# Nanobody swaps against a Microvirga DUF937 protein

An aspartate on a helix, flanked by loops with exposed backbone and leucine side chains, marks this site on the DUF937 domain-containing protein from Microvirga. All structures here are predicted, and every verdict on binding is computed from them rather than measured.

Target: MYGPSASSIDPSSPIAVAVGALLTSRGGKEHGEGLRQLLDRFIHCGHGAIAQSWVGLGDNQPVTPNHLEEALGPATIYALARQSGLPSQELLTELSRHLPGIVDKLTPLGQVPDAHKTHQPPEP

Starting nanobody: QVQLVESGGALVQPGGSLRLSCAASGFTFRNEKVRWYRQAPGKEREWVAGMSGLGILTSYEDSVKGRFTISRDDARNTVYLQMNSLKPEDTAVYYCNVFLTRSYWGQGTQVTVSS

Predicted structure:
Amino acid sequence: MYGPSASSIDPSSPIAVAVGALLTSRGGKEHGEGLRQLLDRFIHCGHGAIAQSWVGLGDNQPVTPNHLEEALGPATIYALARQSGLPSQELLTELSRHLPGIVDKLTPLGQVPDAHKTHQPPEP
Amino acid sequence: QVQLVESGGALVQPGGSLRLSCAASGFTFRNEKVRWYRQAPGKEREWVAGMSGLGILTSYEDSVKGRFTISRDDARNTVYLQMNSLKPEDTAVYYCNVFLTRSYWGQGTQVTVSS
């Protein structure tokens, strides 16, 4: 789940539930770990550039339901569909529509939050 | 409601300068990434510049590096694109963009660089 904004998504909506579930890492309360795991999934399936574009400052690249199916895999898709109440096809369509902007909003510094950022360089 | 309004577009001569503004309402501009795009006639819209949520990091498309500067005034809830050394190929409608629950765009502002 991401934080509120002036144009916040209804937190009880199926897509908000699905995104919250997707970005909550196993056993963790830090959304940075769930986001890092998501990016790793995209990297692993060969679509890392798409997902990394959402984090950076350049053009946000679109993602298709097919890209999401490849990155998430069937077990994750079925779990999210069950938790959100959306059929799997609709879930993938809704994720493809909303996920780039949500990741973009969760990474305002242009990078994924790092658990050991005490060695981060000084702000430019 | 979320709204973005671009302004400052004009007709200028090559080598001239313009400053575009993007005024936002309906959300807190602070802590949001902001991007500028442009679309020339007959071309696809292309990314021009981006700024991180705190305004510390910026990035530019290669053809505008050193000529364009994105900046932010959080007190006025406004983002700017300073465009110097303008060239005819910079002629386009310029849009600002934020991603909140979805992508939001302004109406665009026309920049024309012509002798």
């Amino acid at each position: 789940m991401y934080g509120p904004s002036a144009s916040s998504i209804d937190p009880s909506s199926p897509i908000a539930v699905a995104v919250g579930a997707l970005l909550t890492s196993r056993g963790g309360k830090e959304h940075g770990e769930g986001l890092r795991q998501l990016l790793d999934r995209f990297i692993h399936c060969g679509h890392g550039a798409i997902a990394q574009s959402w984090v950076g400052l350049g053009d946000n690249q679109p993602v298709t339901p097919n890209h999401l199916e490849e990155a998430l895999g069937p077990a994750t898709i079925y779990a999210l569909a069950r938790q959100s109440g959306l059929p799997s096809q609709e879930l993938l369509t809704e994720l493809s529509r909303h996920l780039p902007g949500i990741v973009d909003k969760l990474t305002p510094l242009g990078q994924v939050p790092d658990a050991h950022k005490t060695h981060q360089p000084p702000e430019p | 409601q979320v709204q973005l309004v671009e302004s400052g577009g004009a007709l200028v001569q090559p080598g001239g300068s313009l400053r575009l503004s993007c005024a936002a309402s309906g959300f807190t501009f602070r802590n949001e990434k902001v991007r500028w795009y442009r679309q020339a006639p007959g071309k696809e819209r292309e990314w021009v510049a981006g700024m991180s949520g705190l305004g510390i990091l910026t990035s530019y498309e290669d053809s505008v590096k050193g000529r364009f500067t994105i900046s932010r005034d959080d007190a006025r809830n406004t983002v700017y694109l300073q465009m110097n050394s303008l060239k005819p190929e910079d002629t386009a409608v310029y849009y600002c963009n934020v991603f909140l629950t979805r992508s939001y765009w302004g109406q665009g502002t026309q920049v024309t660089v012509s002798s």

Numbering runs sequentially along each chain, without an antibody scheme. Initially, binder Lys33 and Arg35 form salt bridges with that aspartate, target Asp104, while CDR2 lies against target Leu57, Pro108 and Leu109.

## Step 1: S52M

S52M, in CDR2, is computed to be unfavorable. Binder Ser52 rests against target Leu109, and with methionine the nanobody has no reliable placement. The longer side chain may not fit between the target's loops.

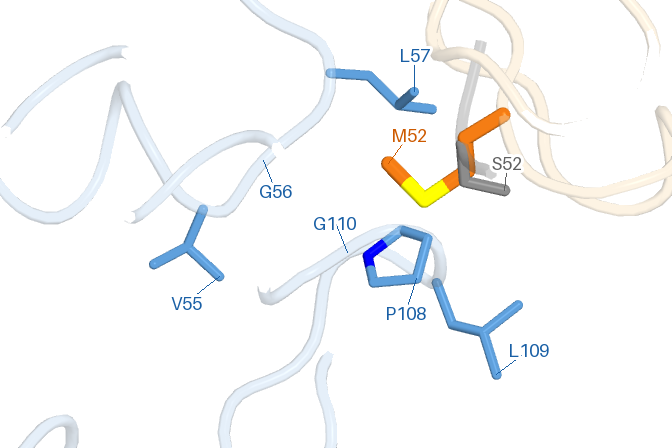
S52M, with the old side chain gray, the new one orange, and target residues including Leu57, Pro108 and Leu109 blue. Throughout, dashed lines are the polar contacts of just the one model drawn; the text counts only contacts that most of the models share.

## Step 2: K33S+S52T

K33S+S52T also comes out unfavorable. In CDR1, binder Lys33 pairs with target Asp104 and hydrogen-bonds to the backbone of Trp54, Val55, Gly56 and Thr107. Serine lacks that reach and charge, which could explain the uncertain pose, though threonine beside target Leu109 may contribute.

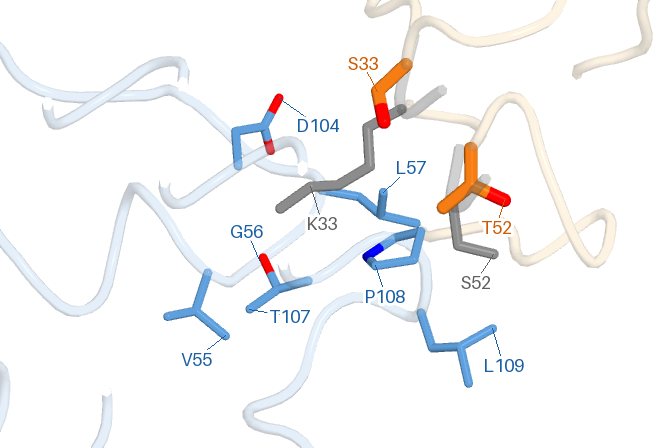
K33S+S52T near target Val55, Asp104, Thr107 and Leu109.

## Step 3: G26R+G53S

The computed effect of G26R+G53S is unfavorable. Binder Gly26 only grazes target Ala6, while binder Gly53 shares a backbone hydrogen bond with target Pro108. Replacing either glycine could crowd or reshape its loop, but no dependable pose emerges to tell which.

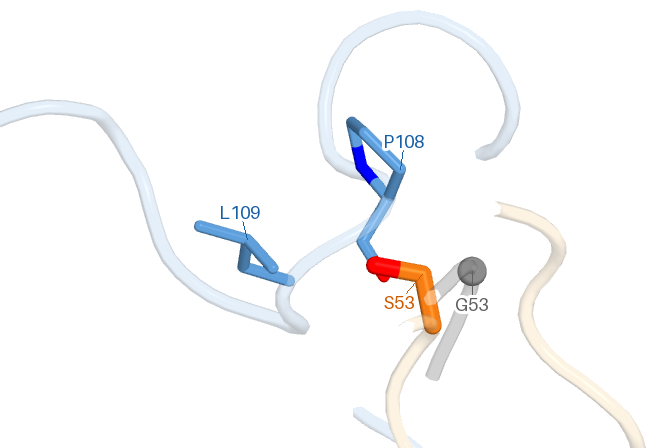
G53S beside target Pro108 and Leu109.

## Step 4: S59D+Y104H

S59D+Y104H is computed to be neutral and is not kept. Binder position 59 leans on target Leu57 as either serine or aspartate, and binder position 104, in CDR3, makes no lasting contact either way. Both positions seem to tolerate these swaps.

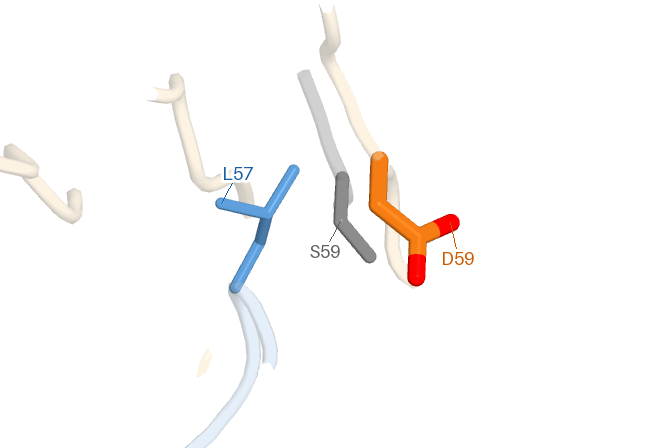
S59D next to target Leu57.

## Step 5: T28I+K33V

For T28I+K33V, the prediction is unfavorable. Binder Thr28 has no regular target partner, so the loss of Lys33 is the likelier reason the pose becomes uncertain. Valine can neither pair with target Asp104 nor donate side-chain hydrogen bonds to the surrounding backbone.

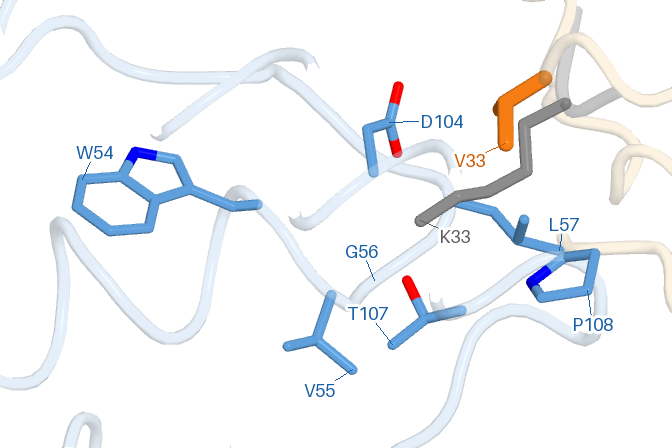
K33V among target Trp54, Val55, Gly56, Asp104 and Thr107.

## Step 6: R35F+I56V

R35F+I56V is computed to be unfavorable. Besides its salt bridge, binder Arg35 in CDR1 hydrogen-bonds to target Asn60 and the backbone of Gly56, Leu57 and Gly58. A phenyl ring offers none of this, probably explaining the unsettled pose, since binder Ile56 has no consistent contact to lose.

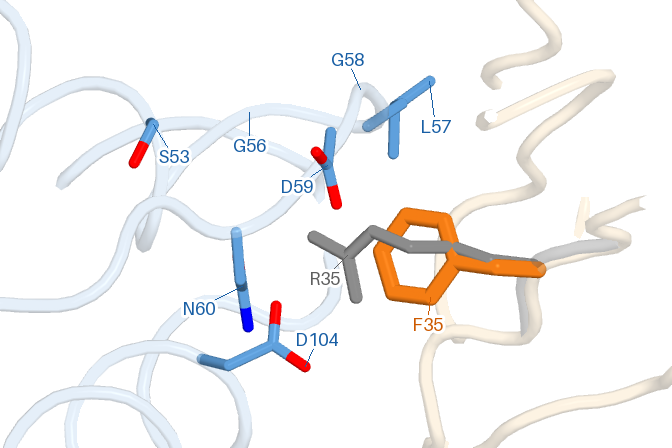
R35F overlaid on the earlier pose, with target Gly56, Leu57, Gly58, Asn60 and Asp104.

## Step 7: F27V+G50S

F27V+G50S gives an unfavorable prediction, leaving the starting nanobody as the best design so far. Binder Phe27 has no stable target contact, and Gly50 just brushes target Leu57. The variant cannot be placed reliably, and these contacts do not explain why.

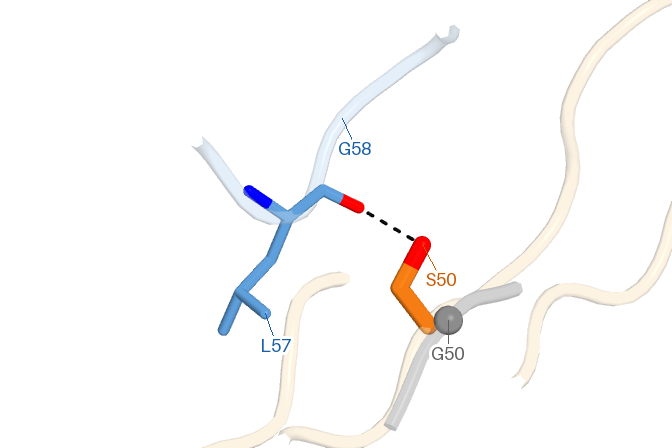
G50S near target Leu57 and Gly58.

## Step 8: L57R

L57R, in CDR2, is computed to be strongly favorable and is carried forward. The binder's leucine only skims target Leu57 and Leu109, whereas arginine hydrogen-bonds to the backbone of target Gly110. A long hydrogen-bond donor appears to suit this exposed loop.

Elsewhere, binder Lys33 gains a bond to the backbone of target Asp104, while binder Arg35 and Trp47 lose their packing against target Gly58 and Asp59, respectively.

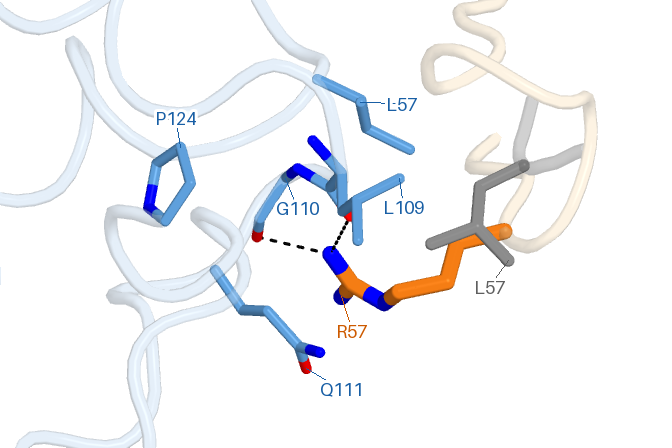
L57R with target Leu57, Leu109, Gly110 and Gln111.

## Step 9: G50A+R102V

Against the new best design so far, G50A+R102V is unfavorable in the calculation. Binder Ala50 sits more firmly against target Leu57 than glycine does. In CDR3, Val102 contacts target Ser7 and Ser8, where arginine only grazes Pro4 and Ser7. The closer packing leaves the setback unexplained.

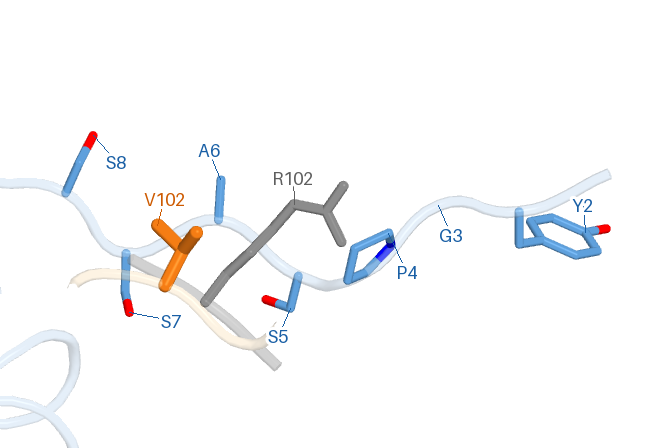
R102V beside target Pro4, Ser7 and Ser8.

## Step 10: G53A+T101D

G53A+T101D is computed to be favorable, and both swaps stay. Binder Ala53 keeps the backbone bond to target Pro108 and adds packing against it. In CDR3, Asp101 hydrogen-bonds to target Ser8, which threonine simply rests against.

Binder Trp47 also regains its packing with target Asp59, and binder Ser52 now reaches target Leu57. Either the added methyl or the new polar contact could account for the gain.

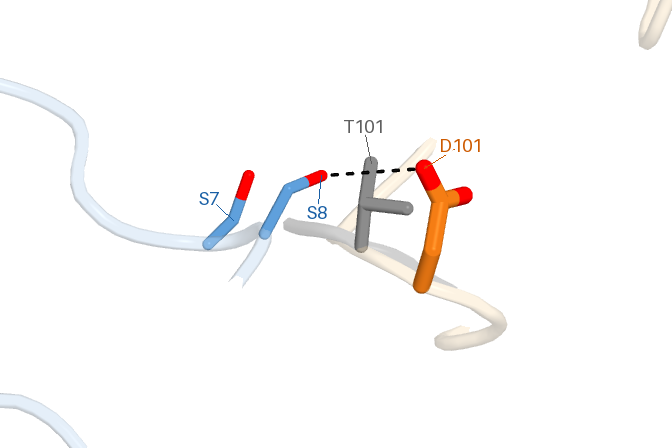
T101D near target Ser7 and Ser8.

## Step 11: R35Q+S59R

The prediction for R35Q+S59R is strongly unfavorable. Glutamine is shorter than binder Arg35 and uncharged, so it cannot keep the salt bridge to target Asp104. Arginine at binder position 59 might also crowd target Leu57. No trustworthy pose results, and the two effects cannot be separated.

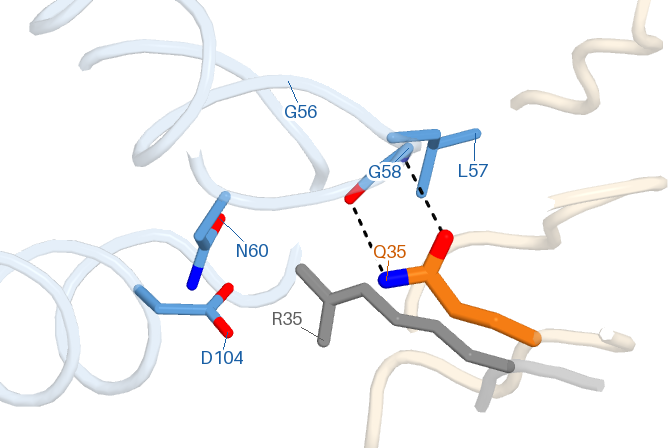
R35Q with target Gly56, Leu57, Gly58 and Asp104.

## Step 12: R35V

R35V alone is computed to be strongly unfavorable. Valine cannot link target Asp104 to the backbone of Gly56 through Gly58, and the nanobody's placement becomes doubtful. This step isolates binder Arg35 and suggests that its polar network anchors the complex.

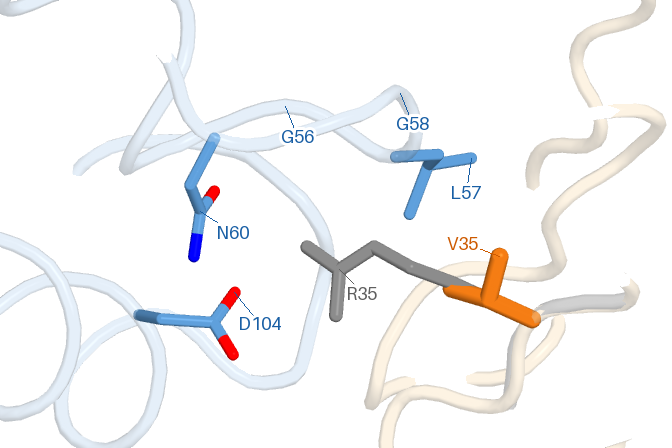
R35V overlaid on the earlier pose, near target Gly56, Gly58 and Asp104.

## Step 13: S52A+F99Q

S52A+F99Q comes out favorable and joins the best design so far. Binder Ala52 keeps serine's contacts with target Leu57 and Leu109. In CDR3, Phe99 lies against target Gly101 and Lys105, while Gln99 meets Gly101 and Asp104. Alanine may suit the nonpolar leucines, or glutamine the charged helix face, but neither swap is tested alone.

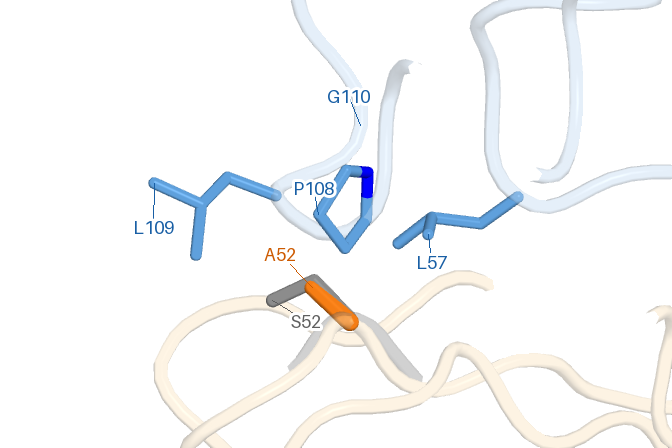
S52A with target Leu57, Pro108 and Leu109.

## Step 14: M51P+L100M

M51P+L100M is computed to be highly unfavorable. Binder Met51 and Leu100 make only glancing contact with target Leu57 and Lys105, respectively, yet the variant has no convincing pose. Proline, lacking a backbone NH, may distort the strand leading into the CDR2 loop.

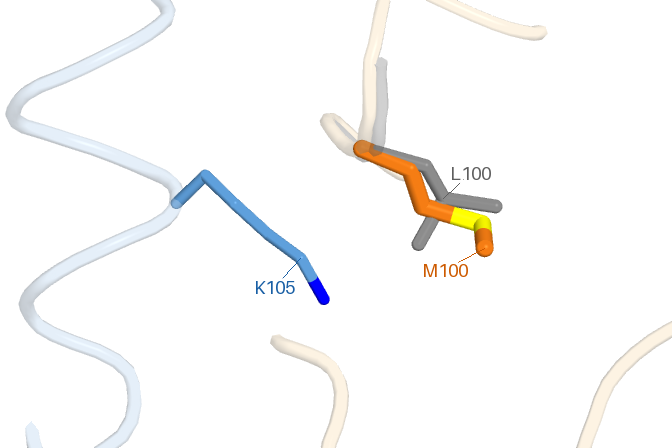
L100M overlaid on the earlier pose, beside target Lys105.

## Step 15: A52S+Q99Y

With A52S+Q99Y, the computed result is unfavorable. Binder Ser52 keeps target Leu109 but loses Leu57, while binder Tyr99 meets target Gly101 and Asp104 as glutamine does. The lost leucine contact may matter, although serine makes it after step 10, and the returning aromatic ring could equally be responsible.

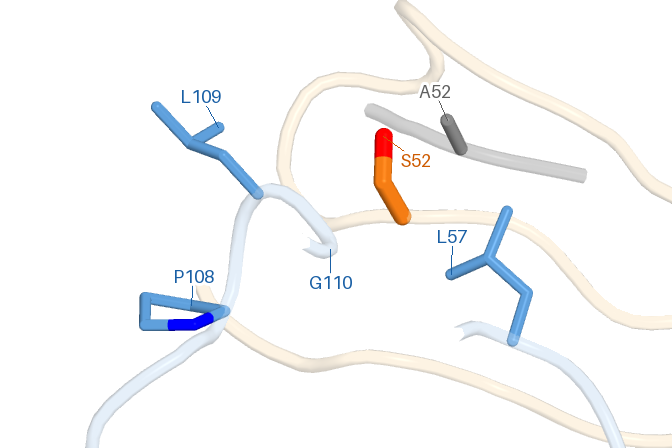
A52S near target Leu57 and Leu109.

## Step 16: R35F+G50K

R35F+G50K is computed to be strongly unfavorable. Phenylalanine removes the group through which binder Arg35 engages target Asp104, Asn60 and the nearby loop backbone. Binder Lys50 adds bulk and charge near target Leu57, which may further unsettle the poorly defined pose.

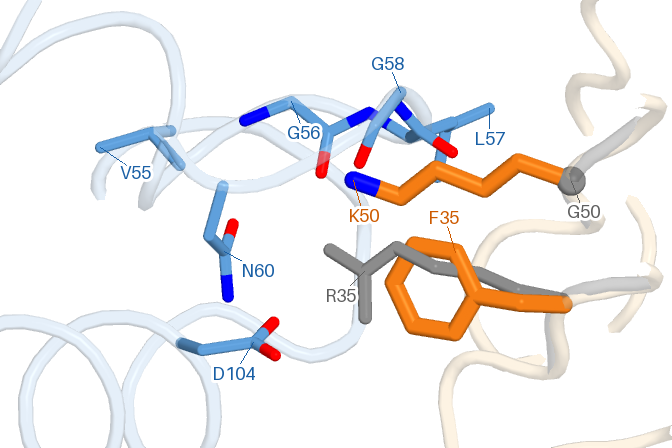
R35F+G50K overlaid on the earlier pose, with target Leu57, Asn60 and Asp104.

## Step 17: R35F+A53K

R35F+A53K is unfavorable by a large computed margin. The polar network of binder Arg35 is again removed, and a long lysine replaces the alanine nestled against target Pro108. No reliable pose remains, and step 12 suggests that losing arginine could be enough.

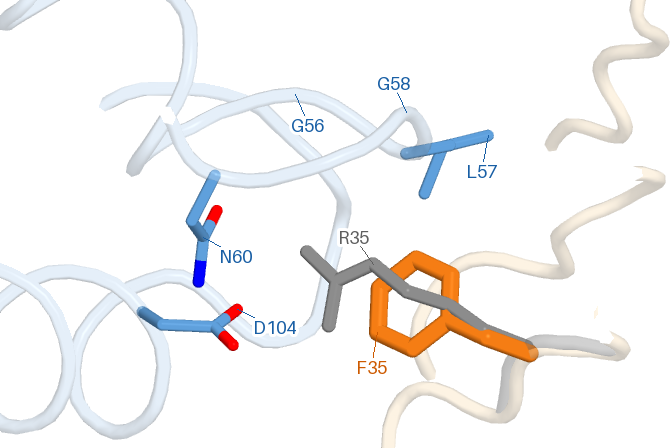
R35F overlaid on the earlier pose, facing target Gly56, Gly58, Asn60 and Asp104.

## The resulting design

The best design overall carries S52A+G53A+L57R+F99Q+T101D. Its predicted binding is far more favorable than the starting nanobody's, and its interface is modelled with confidence.

Final nanobody: QVQLVESGGALVQPGGSLRLSCAASGFTFRNEKVRWYRQAPGKEREWVAGMAALGIRTSYEDSVKGRFTISRDDARNTVYLQMNSLKPEDTAVYYCNVQLDRSYWGQGTQVTVSS

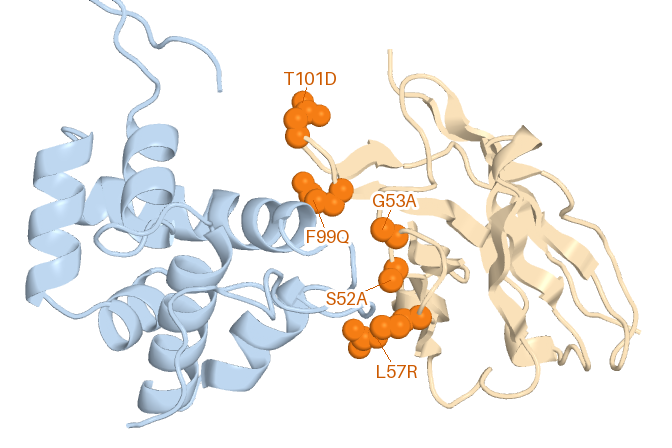
The final complex, with the target pale blue, the binder pale orange and the changed side chains as orange spheres.

## What this target wants

The predictions favor long, positive side chains at binder positions 33 and 35, where lysine and arginine tie target Asp104 to neighboring loop backbone. Arginine at binder position 57 extends this backbone recognition to target Leu109 and Gly110. Around them, binder Glu32 pairs with target Lys105, and framework Tyr37 and Trp47 cover target Leu57 through Asp59, though no swap tests these contacts.

Small side chains are favored at binder positions 52 and 53, with alanines against target Leu57, Pro108 and Leu109. Polar Gln99 and Asp101 accompany them in the binder, but all four come from paired swaps, and Asp101 is not among the final contacts.

The predictions argue most clearly against replacing binder Arg35 or putting a bulky residue at position 52. On paired evidence, they also discourage shortening Lys33, enlarging Gly50 and placing proline at position 51.